The target was a DNA primase from an unclassified Dyella, possibly just one domain of the enzyme. The site was a largely helical surface with a short connecting loop at its center, and the binder was an antibody Fv.

Target sequence: MTFRTINESTLPRNWRKRLPRPMDYYPSELRALRRTYPGGIEGHCPFCGDRHRALKVDLRGAERHWRCFACDQQGDIVDFHHRKAGLSFESAVLSLMEMR

Starting design: VH: DVQLQESGPSLVKPSQTLSLTCSVTGDSITRNVWSWIRKFPGNRLEYMGYVDYTGYTYYNPSLKSRISITRDTSKNQYYLDLNSVTTEDTATYYCANGDFVYWGQGTLVTVSA VL: DIVLTQSPATLSVTPGNSVSLSCRASQSVSRFLHWYQQKSHESPRLLIKYASTLASGIPSRFSGSGSGTDFTLSINSVETEDFGMYFCQQLMGPLKTFGGGTKLEIK

Backbone model:
Amino acid sequence: MTFRTINESTLPRNWRKRLPRPMDYYPSELRALRRTYPGGIEGHCPFCGDRHRALKVDLRGAERHWRCFACDQQGDIVDFHHRKAGLSFESAVLSLMEMR
Amino acid sequence: DVQLQESGPSLVKPSQTLSLTCSVTGDSITRNVWSWIRKFPGNRLEYMGYVDYTGYTYYNPSLKSRISITRDTSKNQYYLDLNSVTTEDTATYYCANGDFVYWGQGTLVTVSA
Amino acid sequence: DIVLTQSPATLSVTPGNSVSLSCRASQSVSRFLHWYQQKSHESPRLLIKYASTLASGIPSRFSGSGSGTDFTLSINSVETEDFGMYFCQQLMGPLKTFGGGTKLEIK
């Protein structure tokens, strides 16, 4: 089961396709940002005390997956935003859609 | 329909730990974000922190050395512990969901010798 | 911390008149700003989400506008049940902050 089993009836249909691209989102959200080859970015994890760019984002995947290799937290762009902004899942989706 | 209710002591002595419970009905605390907020005398609101669906916590930096937010998913409750309280911690304490649509009634906690 | 400054601190109004309440942020919060009403001995009641979206169950005489740093809550034709405190809250990041409030009272 995904931990995002939420009431999607409050969200626009096809909302998943209306989220920002990773490069339109993560650069303003990550400290010490660096591009990686092929097709990734990394930075300091905002959820732990990491200072070694342990958070990695895969720019090539449809799920826009990230993982911190220091604290083992991971998810997609909605999980990241939900956690960083302290919003409900529904609110995080709506917030992200406005960033496009 | 989601309901939140705070419970705990109304009087706490200085240097002790303030401990509160938020009981949630109508939704599972294994989903979304669950917050604590307090309102001081004089109508100042302060966000204290949250616990999310994975158990991840965020704490207001001003409270980070003293605050702990935990949960018991089997009881559908989450908790606030604030250590080493002083009279400046006297406030009405609220629990709320992550969208701030649902709030508990609030509970006044007085810190007094 | 993002500071929210609400003005005026107190607003006296005769029922039936319209009012506007101001909230100014120390840095841009985009549209991530909520408005609340809090009456004596009650918990906060969400009025406006994300600067301009009316929350469920809130009368249409309430409206919100603004983005970035300057936000306004408007009440068309104030009713006697509208008296109380009004707070803005920014949700730009995990640390939420609140304005100091505007007290709406009968003139």

All structures and binding outcomes here were predicted by computation, and none was measured. Numbering runs sequentially along each chain, with no antibody scheme applied. Binder residues carry VH or VL, and unprefixed residues belong to the target.

At the start, CDR-H2 gathered around target R83, with VH D52, VH T54 and VH Y56 contacting it and VH Y50 hydrogen bonding to its backbone. CDR-L3 met K84 and A85, VH D99 hydrogen bonded to S88 and S91, and VL F32 lay against S95 and M99. Each candidate was built on the working design, the best so far, and compared with it.

The model suggested that VL L91F, in CDR-L3, left affinity about where it was. The leucine had only grazed L87 in the target's central loop, whereas the larger phenylalanine packed against it. That hydrophobic contact brought no clear benefit, and the substitution was not kept.

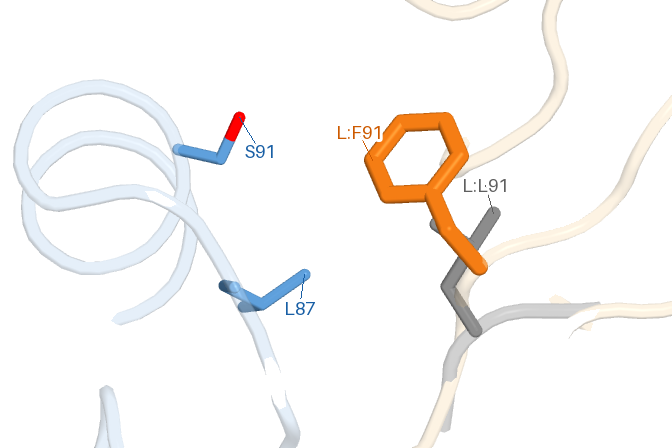
VL L91F is shown near L87 and S91, with the old side chain gray, the new one orange and the target's residues blue. The close-ups each come from a single predicted structure, whose polar contacts are dashed; the description keeps to bonds found in a majority of the models.

VH T54N, in CDR-H2, was predicted to bind worse than the working design. The threonine had hydrogen bonded to R83. Asparagine can also hydrogen bond, but with a different reach and geometry. This candidate could not be placed reliably on the target, so its contacts remained unknown.

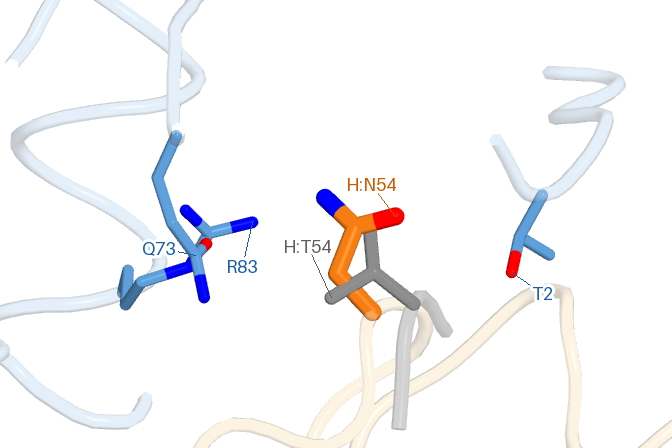
VH T54N is shown with target T2, Q73 and R83.

For VH D52F, in the same loop, the computed change was an increase in binding. The aspartate's salt bridge with R83 gave way to a ring packed against H82 and R83. Histidine and arginine both offer flat faces to an aromatic partner, and covering them may have been worth more than a charge pair that was costly to desolvate.

The rest of the interface adjusted too. VH Y50 gained hydrogen bonds to the backbone of K84 and G86, and VL F32 reached E98, while VH Y53 lost its packing against H82 and VH D99 lost its bonds to S88 and S91. This candidate became the working design.

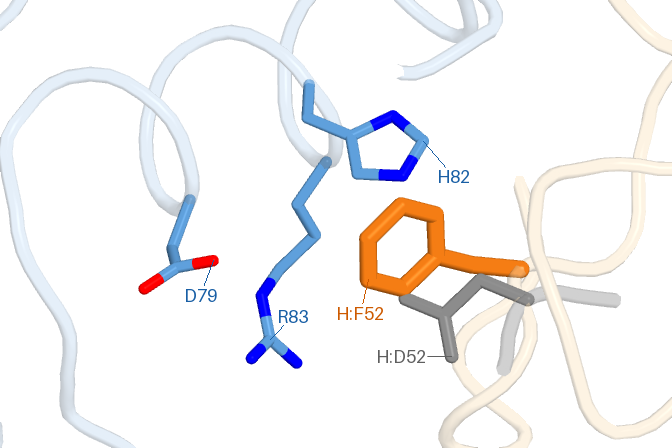
VH D52F is shown with target D79, H82 and R83.

The VH T54S variant was impaired in predicted binding. Serine kept the hydrogen bond to R83 and added one to Q73, so polar contacts did not explain the loss. Since asparagine had also fared worse, threonine's branched shape may have mattered, perhaps by holding its hydroxyl in position.

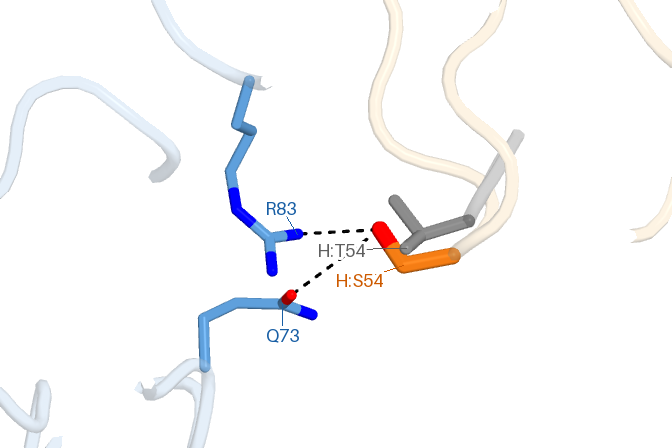
VH T54S is shown with target Q73 and R83.

For VL L91F, now combined with VH F52, the model expected binding to hold about level. In this background the leucine already packed against L87, and phenylalanine did likewise. VH T54 picked up some packing against R83, but the working design stayed as it was.

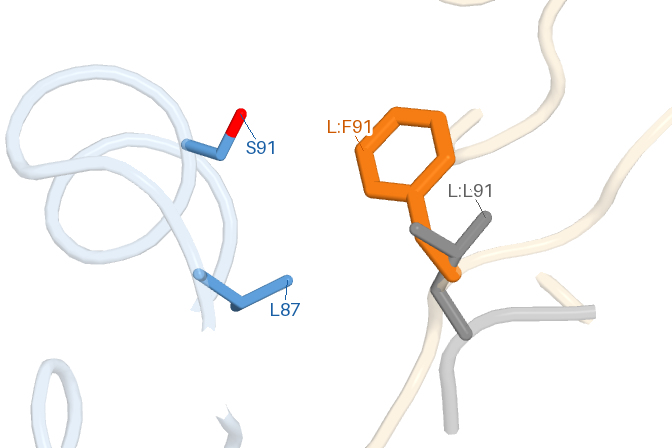
VL L91F is shown beside target L87 and S91.

When VL F32D was introduced in CDR-L1, the modelled complex was far weaker. The phenylalanine had rested on S95 and E98 in the helix after the central loop, and the variant had no dependable binding geometry. A plausible reading was that aspartate both removed a broad packing surface and brought a negative charge toward E98.

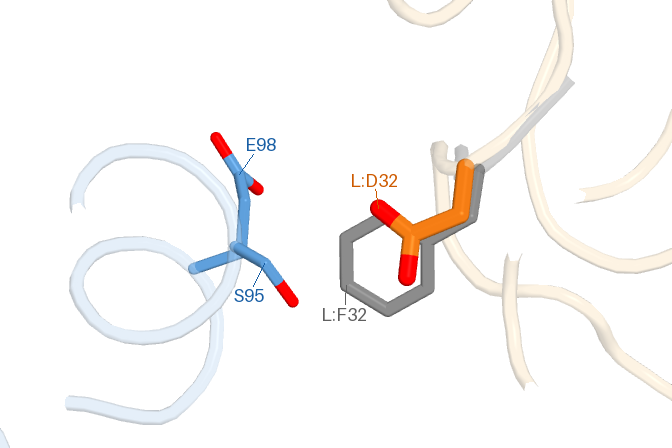
VL F32D is laid onto the earlier design's pose, beside target S95 and E98.

The model suggested that VH Y53H, in CDR-H2, left affinity higher than before. By this stage the tyrosine only brushed R4, D79 and H82, and the histidine kept just a light touch on H82. No new contact accounted for the gain, although a smaller ring may have been easier to accommodate beside VH F52. The substitution was carried forward.

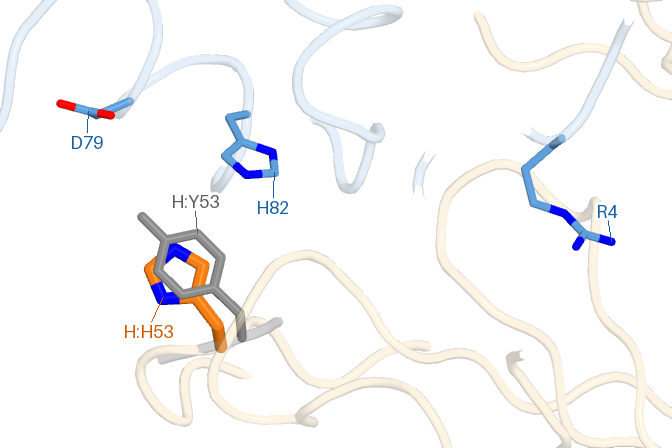
VH Y53H is shown with target R4, D79 and H82.

VH Y102S, in CDR-H3, was predicted to be roughly equivalent to the working design. The tyrosine had made glancing contact with R4, and serine made no consistent contact at all. Removing the ring apparently cost little at this peripheral position, and the substitution was not adopted.

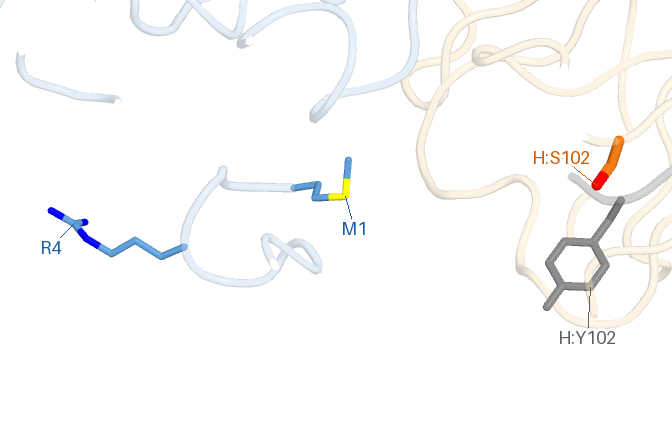
VH Y102S is shown with target M1 and R4.

For VL S56Y, in CDR-L2, there was essentially no computed change in binding. Neither serine nor tyrosine engaged the target steadily, so the added ring seemed to have nothing to cover. VL R31 gained packing against E98 elsewhere, but the serine stayed.

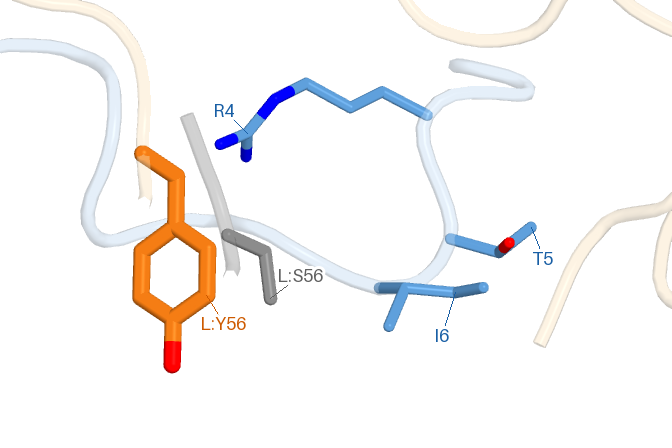
VL S56Y is shown with target R4, T5 and I6.

The VH Y102F variant was about unchanged in predicted binding. Without the hydroxyl, the faint contact with R4 disappeared, while VH D99 recovered a hydrogen bond to S88. Together with the serine result, this suggested that the position contributed little, and tyrosine was retained.

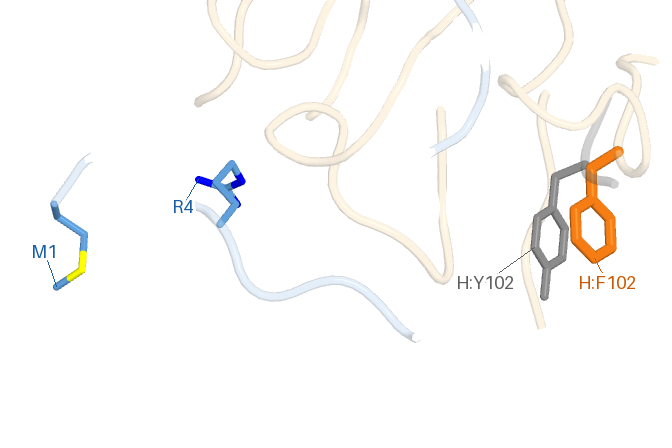
VH Y102F is shown with target M1 and R4.

For VL L91E, the model expected binding to fall. Glutamate still packed against L87, as leucine had, so the difference probably lay in the chemistry of the contact. A carboxylate pays to shed water, and a leucine side chain offers it no polar partner in return.

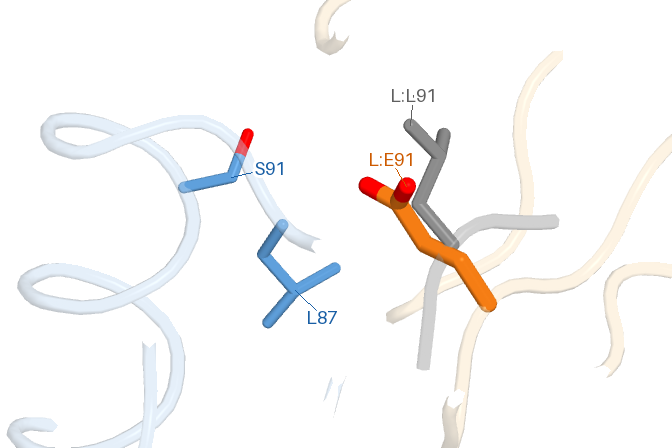
VL L91E is shown with target L87 and S91.

When VL L91F was introduced alongside VH F52 and VH H53, the modelled complex was tighter. Both leucine and phenylalanine packed against L87, though the ring may have covered it more fully. The same substitution had twice been neutral, and the contacts did not explain the difference, so any benefit seemed to depend on the background or on variation between predictions. It joined the working design.

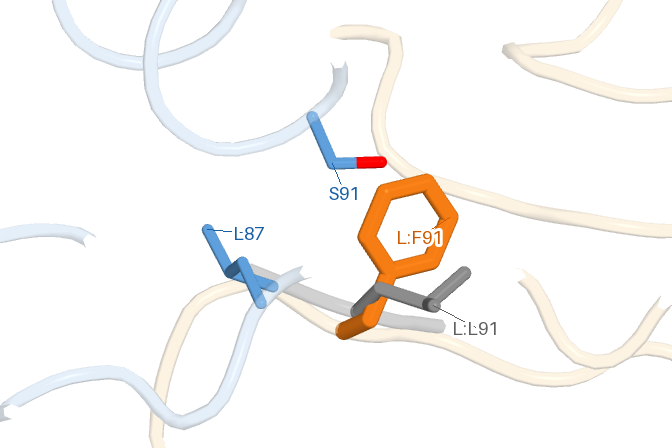
VL L91F is shown with target L87 and S91.

The model suggested that VH Y56K, in CDR-H2, left affinity far lower than before. The tyrosine had packed against both F47 and R83, spanning a target loop and a helix. The lysine variant settled into no trustworthy pose. Losing the ring probably removed that bridge, and a positive charge near R83 may have added to the cost.

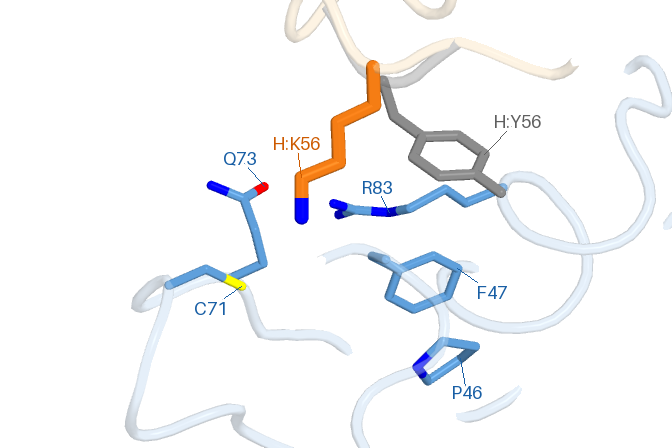
VH Y56K is laid onto the earlier design's pose, with target P46, F47, C71, Q73 and R83.

VH G98T, in CDR-H3, came out worse than the working design in predicted binding. Glycine had scarcely reached S88, whereas threonine packed against L87 and S88. The extra contact did not help, possibly because a branched side chain crowded the target loop or strained a backbone conformation that suited glycine.

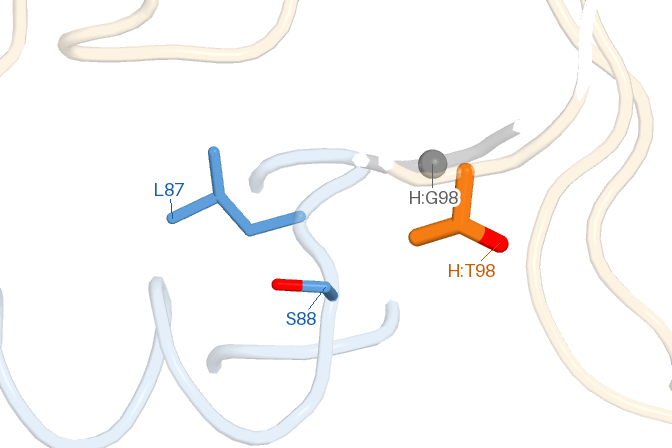
VH G98T is shown with target L87 and S88.

For VH Y56T, the computed change was a large decrease in binding. Threonine lost the tyrosine's packing against F47 and only skimmed Q73 and R83. The binder shifted, with VH V33 gaining contact with L87 and VH Y50 losing its packing against A85. Because a neutral replacement fared badly as well as a charged one, loss of the aromatic ring was the likeliest common cause.

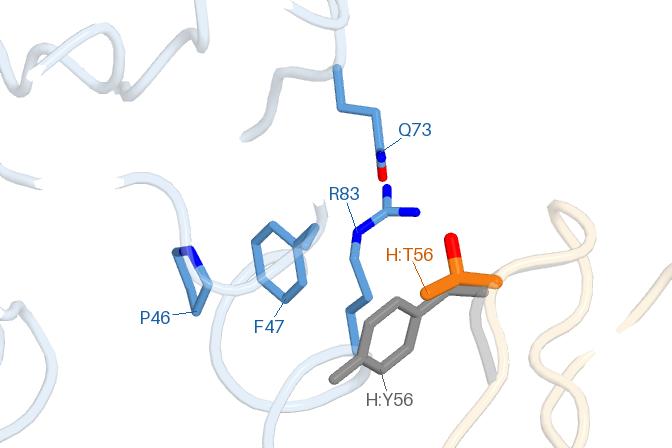
VH Y56T is shown with target P46, F47, Q73 and R83.

The VL F91H variant showed impaired binding in the model. Histidine preserved the packing against L87, and VH D99 gained a hydrogen bond to S91. A ring alone was apparently not enough. As with glutamate, the more polar side chain seemed a poorer partner for the target's leucine.

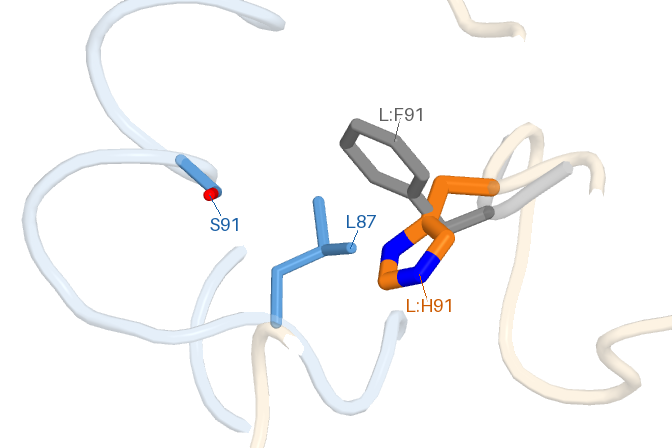
VL F91H is shown with target L87 and S91.

For VL K96R, in CDR-L3, the model expected binding to fall sharply. Both side chains hydrogen bonded to the backbone of A85 and G86, and VH D99 again gained a bond to S91, so the contacts left the drop unexplained. Lysine's compact ammonium group may have fitted among the backbone carbonyls at the end of the helix better than a broad, flat guanidinium.

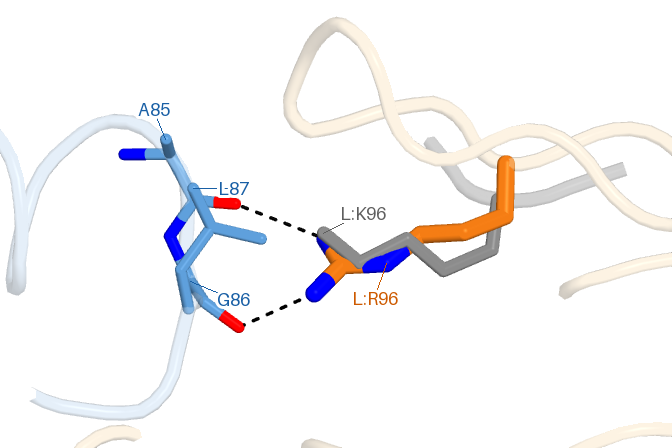
VL K96R is shown with target A85, G86 and L87.

When VL F32L was introduced, the modelled complex was weaker. Phenylalanine had by now spread across L94, S95 and E98, while leucine retained only S95. The penalty was milder than with aspartate, suggesting that a hydrophobic side chain did part of the job but that spanning this helical face took the breadth of the ring.

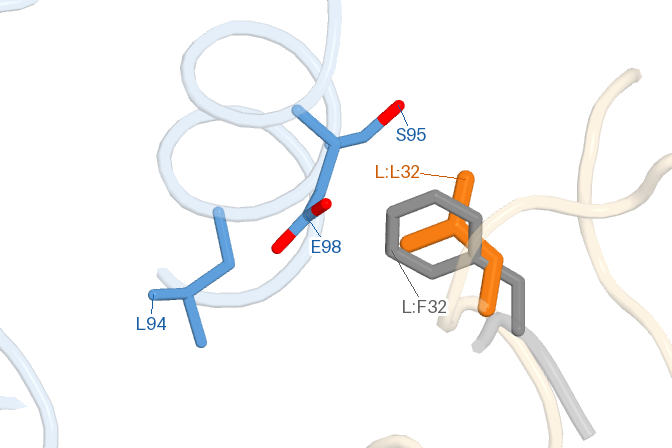
VL F32L is shown with target L94, S95 and E98.

The best design overall carried VH D52F, VH Y53H and VL L91F. It was predicted to bind far better than the starting design, although confidence in its modelled interface was only moderate.

Final design: VH: DVQLQESGPSLVKPSQTLSLTCSVTGDSITRNVWSWIRKFPGNRLEYMGYVFHTGYTYYNPSLKSRISITRDTSKNQYYLDLNSVTTEDTATYYCANGDFVYWGQGTLVTVSA VL: DIVLTQSPATLSVTPGNSVSLSCRASQSVSRFLHWYQQKSHESPRLLIKYASTLASGIPSRFSGSGSGTDFTLSINSVETEDFGMYFCQQFMGPLKTFGGGTKLEIK

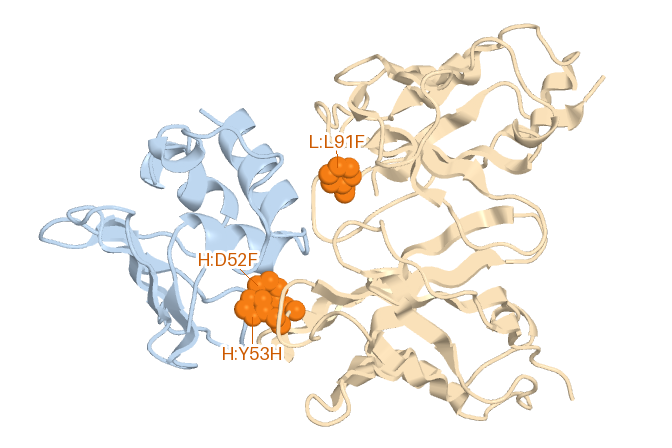
The whole final complex is shown with the target pale blue, the binder pale orange and the side chains that differ from the start as orange spheres.

Taken together, the predictions favored aromatic side chains across three patches of this target. VH F52 and VH Y56 covered the surface formed by F47, H82 and R83, VL F91 sat against L87, and VL F32 lay along L94, S95 and E98. At VL position 91, hydrophobicity mattered more consistently than the choice of phenylalanine over leucine. Between these patches, VH Y50 and VL K96 hydrogen bonded to the target backbone from R83 to G86, and VL Y50 bonded to E90 and S91, though neither tyrosine was tested by substitution.

The predictions also favored lysine over arginine at VL position 96, threonine at VH position 54, glycine at VH position 98, and histidine over tyrosine at VH position 53 next to VH F52. VH position 102 and VL position 56 were indifferent to the substitutions tried. The changes to avoid, on this evidence, were removing the rings of VH Y56 or VL F32, setting polar side chains against L87, and assuming that a conservative substitution was safe because it kept its hydrogen bonds.